Scientist: The target is NADH-quinone oxidoreductase subunit C from Chloroflexota.

Target sequence: MTTVTSGSALAQAIQGSFPTAVTEVYSTAVVLDASAIVGVCGYLKDAPDLAFDYLADLTAVDYIDYFEVVYQLLSMGRNASATLKVRCQGRKALAVPSVTGVWHAANFLEREVYDLFGIDFPGHPDLRRIMLFEGFPGHPLRKDFLEFDHRTIAAAAQERE

Starting minibinder: MSKTRKELVKIKDKLRIILYKLIKIAKKLAKKNPDSEELYKIVKLIYKIAKKIQKLSRKIIKIPINID

Modelled complex:
Amino acid sequence: MTTVTSGSALAQAIQGSFPTAVTEVYSTAVVLDASAIVGVCGYLKDAPDLAFDYLADLTAVDYIDYFEVVYQLLSMGRNASATLKVRCQGRKALAVPSVTGVWHAANFLEREVYDLFGIDFPGHPDLRRIMLFEGFPGHPLRKDFLEFDHRTIAAAAQERE
Amino acid sequence: MSKTRKELVKIKDKLRIILYKLIKIAKKLAKKNPDSEELYKIVKLIYKIAKKIQKLSRKIIKIPINID
Repeated sequence: MTTVTSGSALAQAIQGSFPTAVTEVYSTAVVLDASAIVGVCGYLKDAPDLAFDYLADLTAVDYIDYFEVVYQLLSMGRNASATLKVRCQGRKALAVPSVTGVWHAANFLEREVYDLFGIDFPGHPDLRRIMLFEGFPGHPLRKDFLEFDHRTIAAAAQERE
Repeated sequence: MSKTRKELVKIKDKLRIILYKLIKIAKKLAKKNPDSEELYKIVKLIYKIAKKIQKLSRKIIKIPINID
């Protein structure tokens, strides 16, 4: 049975080296400032007593007022899991630094989130759309997707000849 | 729970495949007739599938991961 690292234990592990990174603590997760995500992830992976060496999932949720990127981590040697969250306020210019430098598994997962939610990942080596064509107006997993003028879909498709 | 995390991930993956197919149809329809009622219907269906995918994602992130 995999041990779930509590939000309070995770915050304690993080706050010693990153005193301003944790913005909220939940029972099984912590919310981090976006600017801290790469440094904290590197620390969680490399610190011998933490050793979160596997990125099991990277997803996003549209809560309308903000977007939330969710990172689910595993320490394979300690049989432990941890959950990190980063919030992006608003609906425009959404960016969270890429963690591809920490785990190679982040490459495809960040591209999928970019494609479907429109969250940018600065530092990603090849951030391009996987499912949709370039210039497709909108992101299907956003709740305001149907508010786009669908005639812009046709213009983008015609211009890509 | 009635369904495991793995079962929910499989359902989500199937919905992603459907979403991809609908987007391909929308692309073809948009090239033919950008004002068509058929394009509008396909875009509405894309939205419905996307909403289902997001509801599954919210359920999945609440379920503890088990390595074994």

All structures and binding outcomes here are computed predictions, unconfirmed by measurement.

What happens with D35->N, I53->V and I67->V in the binder?

Colleague: D35 has no steady partner, I53 touches target L141, and I67 meets target T2, L74, M76 and N79. The mutant scores below the starting design, which remains the current lead. It cannot be placed reliably, so contacts offer no explanation.

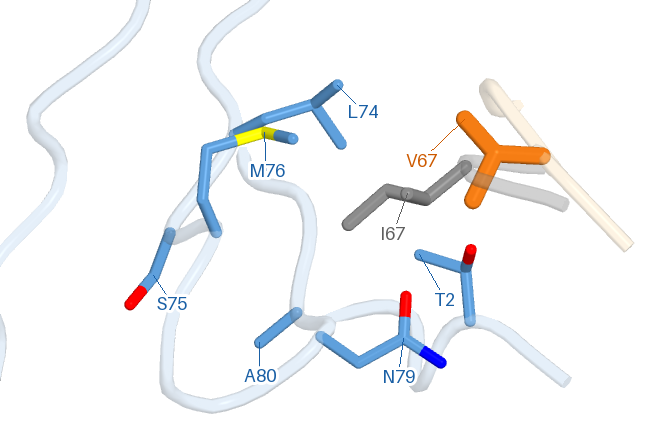
I67->V near target T2, L74, M76 and N79, with the old side chain gray, the new orange and the target blue. Only one of the repeated predictions is pictured each time, with dashes for its possible hydrogen bonds; the text follows the consensus of the predictions, so the two can differ.

Scientist: And P64->A?

Colleague: This tail proline rests against target V4. Alanine is predicted to weaken binding. No dependable pose emerges, though proline's rigidity may help position the tail.

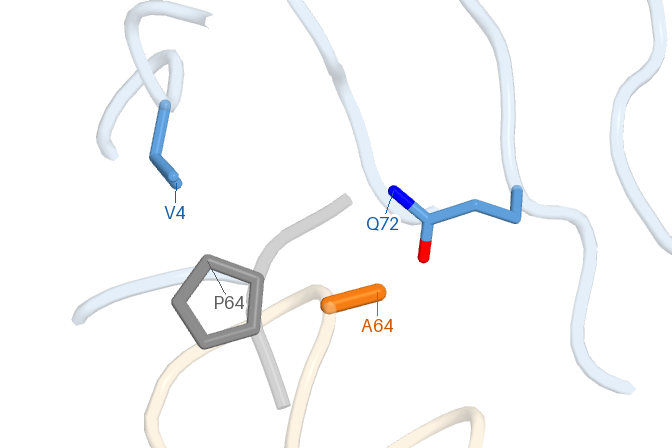
P64->A beside target V4 and Q72.

Scientist: What about Y20->F, K27->E and Q54->T?

Colleague: In helix 1, Y20 touches target M131 and K27 target F133; Q54, in helix 2, grazes target V61, D62, F117 and L141. The mutant scores level with the current lead and is set aside. E27 keeps F133 and adds target I153, perhaps offsetting F20's fainter contact, while T54 only brushes L141.

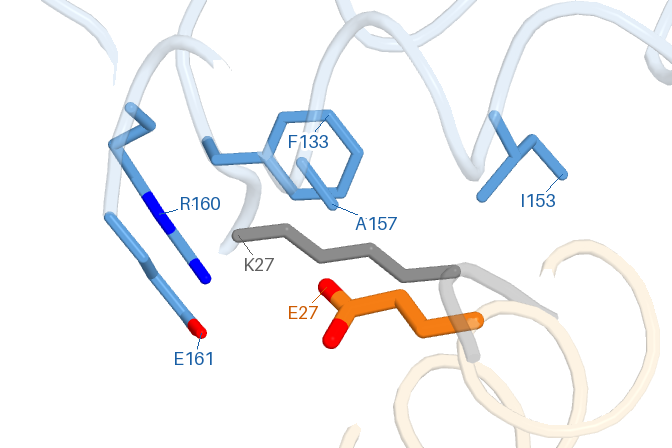
K27->E near target F133 and I153.

Scientist: How do A30->F, Y47->K and R58->E fare?

Colleague: A30 has no steady partner, and Y47 lies against target F145 and L146. R58 contacts target V61 and the D62 backbone, close to positive K143. This is a large predicted gain and becomes the current lead. F30 reaches target F133 and I153, K47 adds a hydrogen bond to the L146 backbone, and E58 forms a salt bridge with K143. Nonpolar burial and relieved repulsion probably help, but their shares are unresolved.

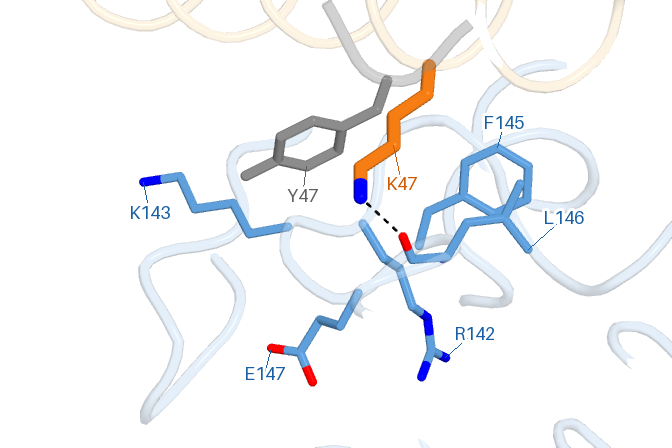
Y47->K beside target F145, L146 and E147.

Scientist: And K12->R?

Colleague: K12, in helix 1, skims target T59. The calculation disfavors arginine, despite a new salt bridge with target D57. Binder L39 loses target I153, but the cause is unclear.

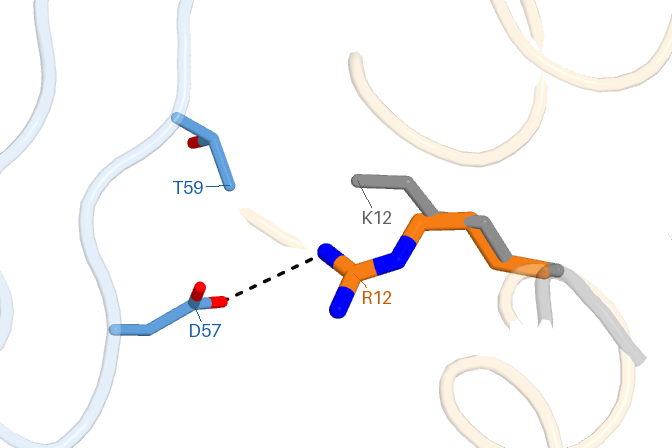
K12->R near target D57 and T59.

Scientist: What does F30->T do?

Colleague: The ring sits against target F133 and I153. Replacing it is predicted to destabilize the complex. Threonine reaches only target A154, suggesting that this hydrophobic patch rewards a large nonpolar side chain.

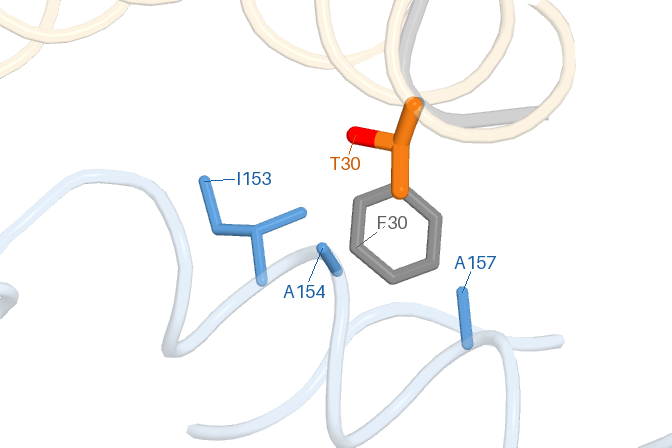
F30->T near target I153, A154 and A157, with the old binder overlaid on the new pose.

Scientist: And R16->N?

Colleague: R16, in helix 1, forms a salt bridge with target E112. The change is a predicted loss. Asparagine finds no steady partner, probably being too short and lacking the complementary charge.

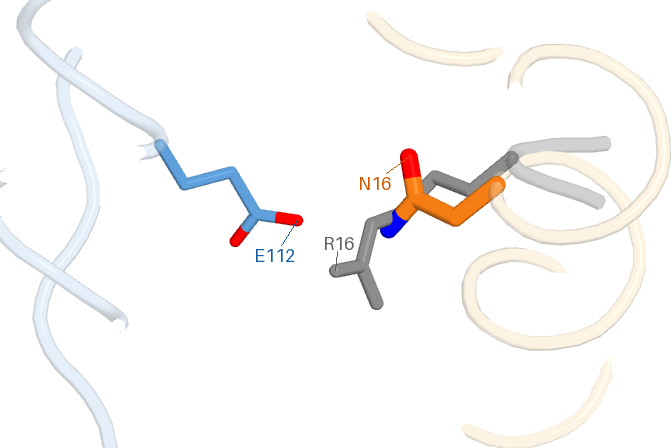
R16->N beside target E112.

Scientist: What about I65->P in the tail?

Colleague: I65 touches target A56, Q72 and L74. Proline is predicted to strengthen binding and is kept. It retains those partners and adds target S81, while binder I63 gains a backbone hydrogen bond to Q72. A stiffer tail may settle more readily along these target strands.

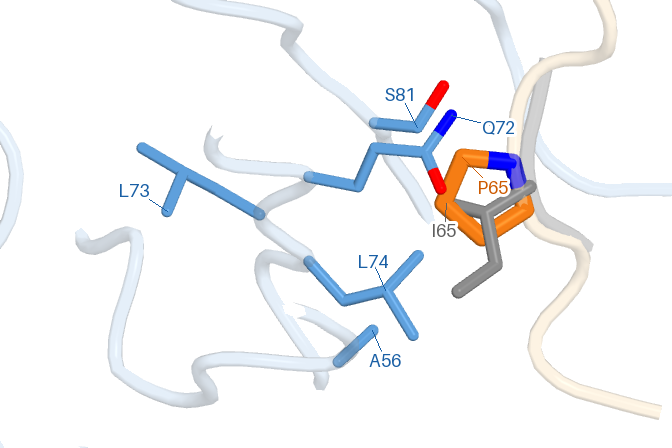
I65->P among target A56, Q72, L74 and S81.

Scientist: And nearby, I67->H?

Colleague: I67 lies against target L74, M76 and N79, its backbone bonded to target T2. Histidine scores below the current lead. Of those partners it loses only L74, which may prefer an aliphatic neighbor to a polar ring.

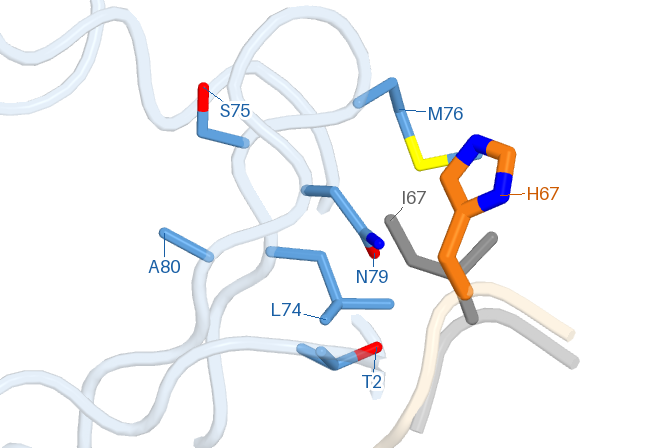
I67->H near target T2, L74, M76 and N79.

Scientist: How about R5->W, Y40->L and I61->V?

Colleague: R5 hydrogen-bonds to target Q72, and Y40 touches target H150. I61 meets target V61 and V70, its backbone bonding to Q72. The calculation favors this mutant, making it the current lead. W5 keeps its hydrogen bond and covers target A56 and D57, while L40 and binder V61 preserve their packing partners. The backbone bond passes to binder I60. Tryptophan's broad face may contribute, though no change is isolated.

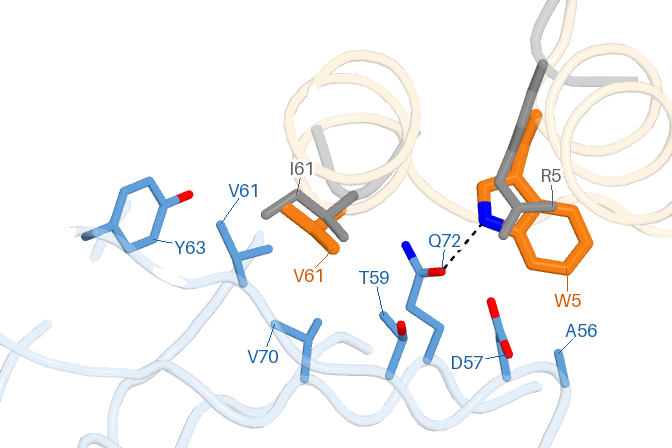
I61->V and R5->W near target A56, D57, V61, V70 and Q72.

Scientist: What follows from P34->V, E58->R and V61->A?

Colleague: Loop residue P34 touches target A157, E58 pairs with target K143, and binder V61 meets target V61 and V70. The predicted loss is large. V34 contacts target Q158, A61 retains only V70, and R58 puts positive charge beside K143 again. Repulsion and thinner packing plausibly combine.

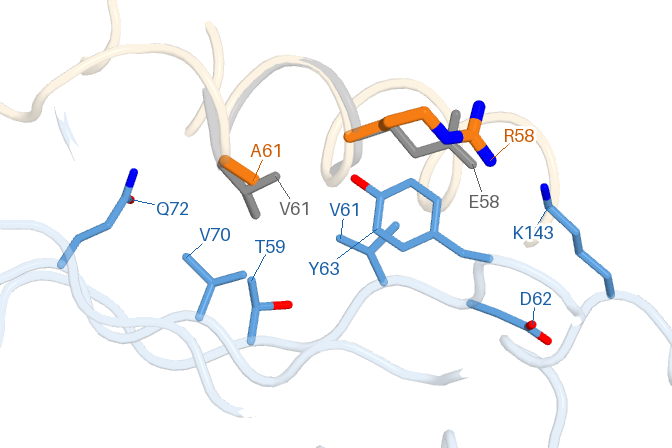
V61->A and E58->R near target V61, Y63, V70 and K143.

Scientist: And V43->M?

Colleague: V43, in helix 2, touches target I153. Methionine is predicted to stabilize the complex and joins the current lead. It additionally reaches target F136, P137, F145 and L146, so its long, flexible chain probably fills a hydrophobic hollow that valine cannot.

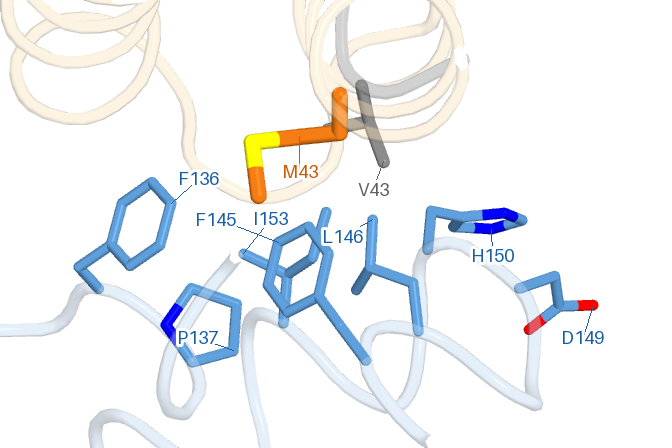
V43->M among target F136, P137, F145, L146 and I153.

Scientist: What about R16->K, K27->W and I53->F?

Colleague: The old residues contact target E112, F133 and L141, respectively. The mutant is disfavored by the calculation. K16 keeps the salt bridge and F53 keeps L141, but W27 trades F133 for target G135, F136 and P137, and binder I23 loses target L132. The added bulk may disturb the fit, with no single change clearly responsible.

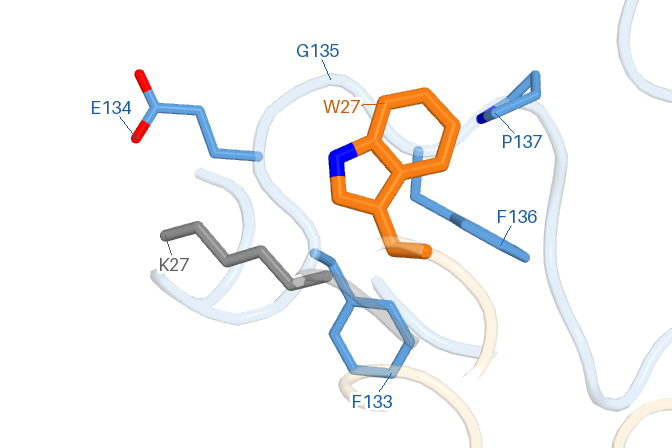
K27->W near target F133, G135, F136 and P137.

Scientist: And K12->L, K27->M and P65->D?

Colleague: K12 now hydrogen-bonds to target T59, K27 touches target F133, and P65 rests on target Q72, L74 and S81. The mutant scores far below the current lead. M27 adds contacts, but L12 and D65 only graze the target. The binder shifts, losing W5's hydrogen bond and R16's salt bridge. A flexible, charged residue at 65 may unseat the tail, though the other changes could contribute.

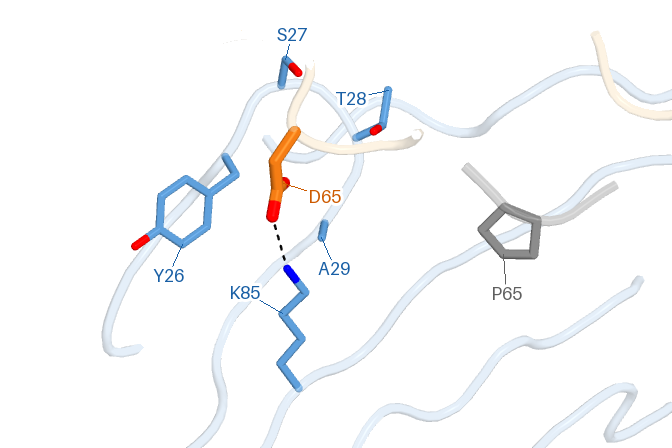
P65->D near target S27 and T28, with the old binder overlaid on the new pose.

Scientist: What does L39->I do?

Colleague: L39, in helix 2, touches target I153. Predicted binding is essentially unchanged, and leucine stays. Isoleucine makes no steady contact, suggesting this one is dispensable.

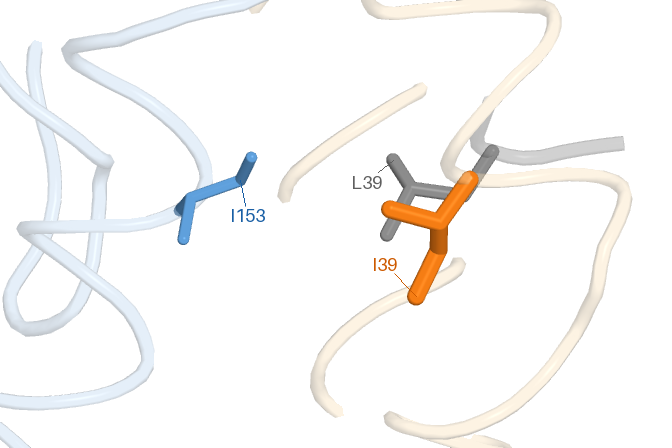
L39->I beside target I153.

Scientist: And Y20->F alone?

Colleague: Y20 lies on target M131 and now hydrogen-bonds to target E112. The calculation has no clear preference, so tyrosine stays. Phenylalanine keeps M131 without the hydrogen bond, implying that the hydroxyl adds little.

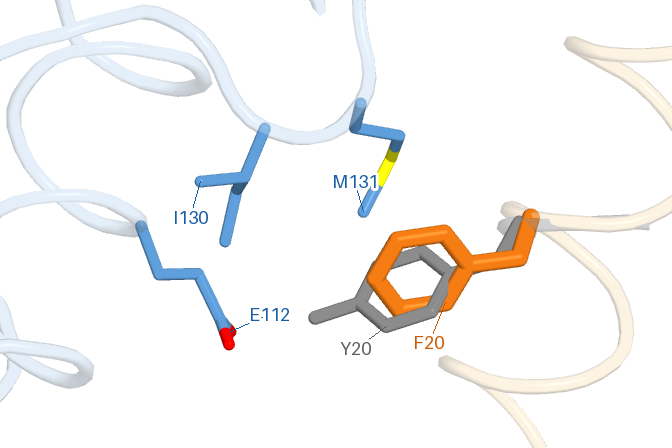
Y20->F near target E112 and M131.

Scientist: What about Y20->M with S57->L?

Colleague: Y20 has those same partners, while S57, in helix 2, just brushes target V61. The pair is predicted to strengthen binding and is kept. M20 holds target M131, which binder R16 and L19 now also touch, and L57 reaches target T59 and F117. Leucine plausibly fills space that serine leaves open, though either change could supply the gain.

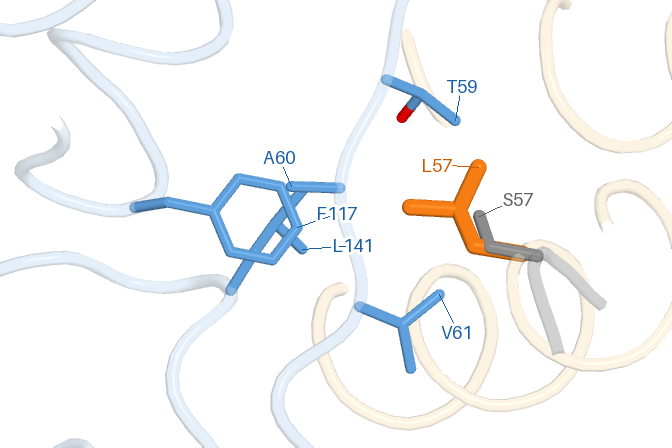
S57->L near target T59, V61 and F117.

Scientist: Which design comes out best overall?

Colleague: That mutant, which scores far above the start. It carries R5->W, Y20->M, A30->F, Y40->L, V43->M, Y47->K, S57->L, R58->E, I61->V and I65->P.

Final sequence: MSKTWKELVKIKDKLRIILMKLIKIAKKLFKKNPDSEELLKIMKLIKKIAKKIQKLLEKIVKIPPNID

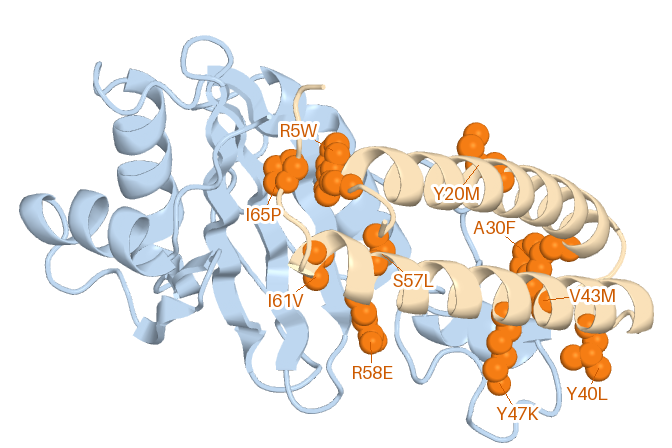
The final complex, with the target pale blue, the binder pale orange and side chains differing from the start as orange spheres.

Scientist: So what does this target want from a binder?

Colleague: The predictions favor nonpolar coverage of the target loop from M131 to L146. Single changes support an aromatic ring at binder position 30 and a long, flexible methionine at 43. Binder M20, I23, I46 and I53 line the same surface. W5 and L57 extend coverage onto the target strands, though their support comes from combined changes.

Charges are favored where they complement the target: positive at binder 16 for target E112, and probably negative at 58 for target K143. In the binder's tail, the calculation prefers prolines at 64 and 65 and aliphatic isoleucine at 67.

The predictions argue against short polar residues at binder 16 or 30, histidine at 67, and arginine at 12 despite its salt bridge. Less directly, they discourage positive charge at 58, aspartate at 65, and large aromatics at 27 and 53 together.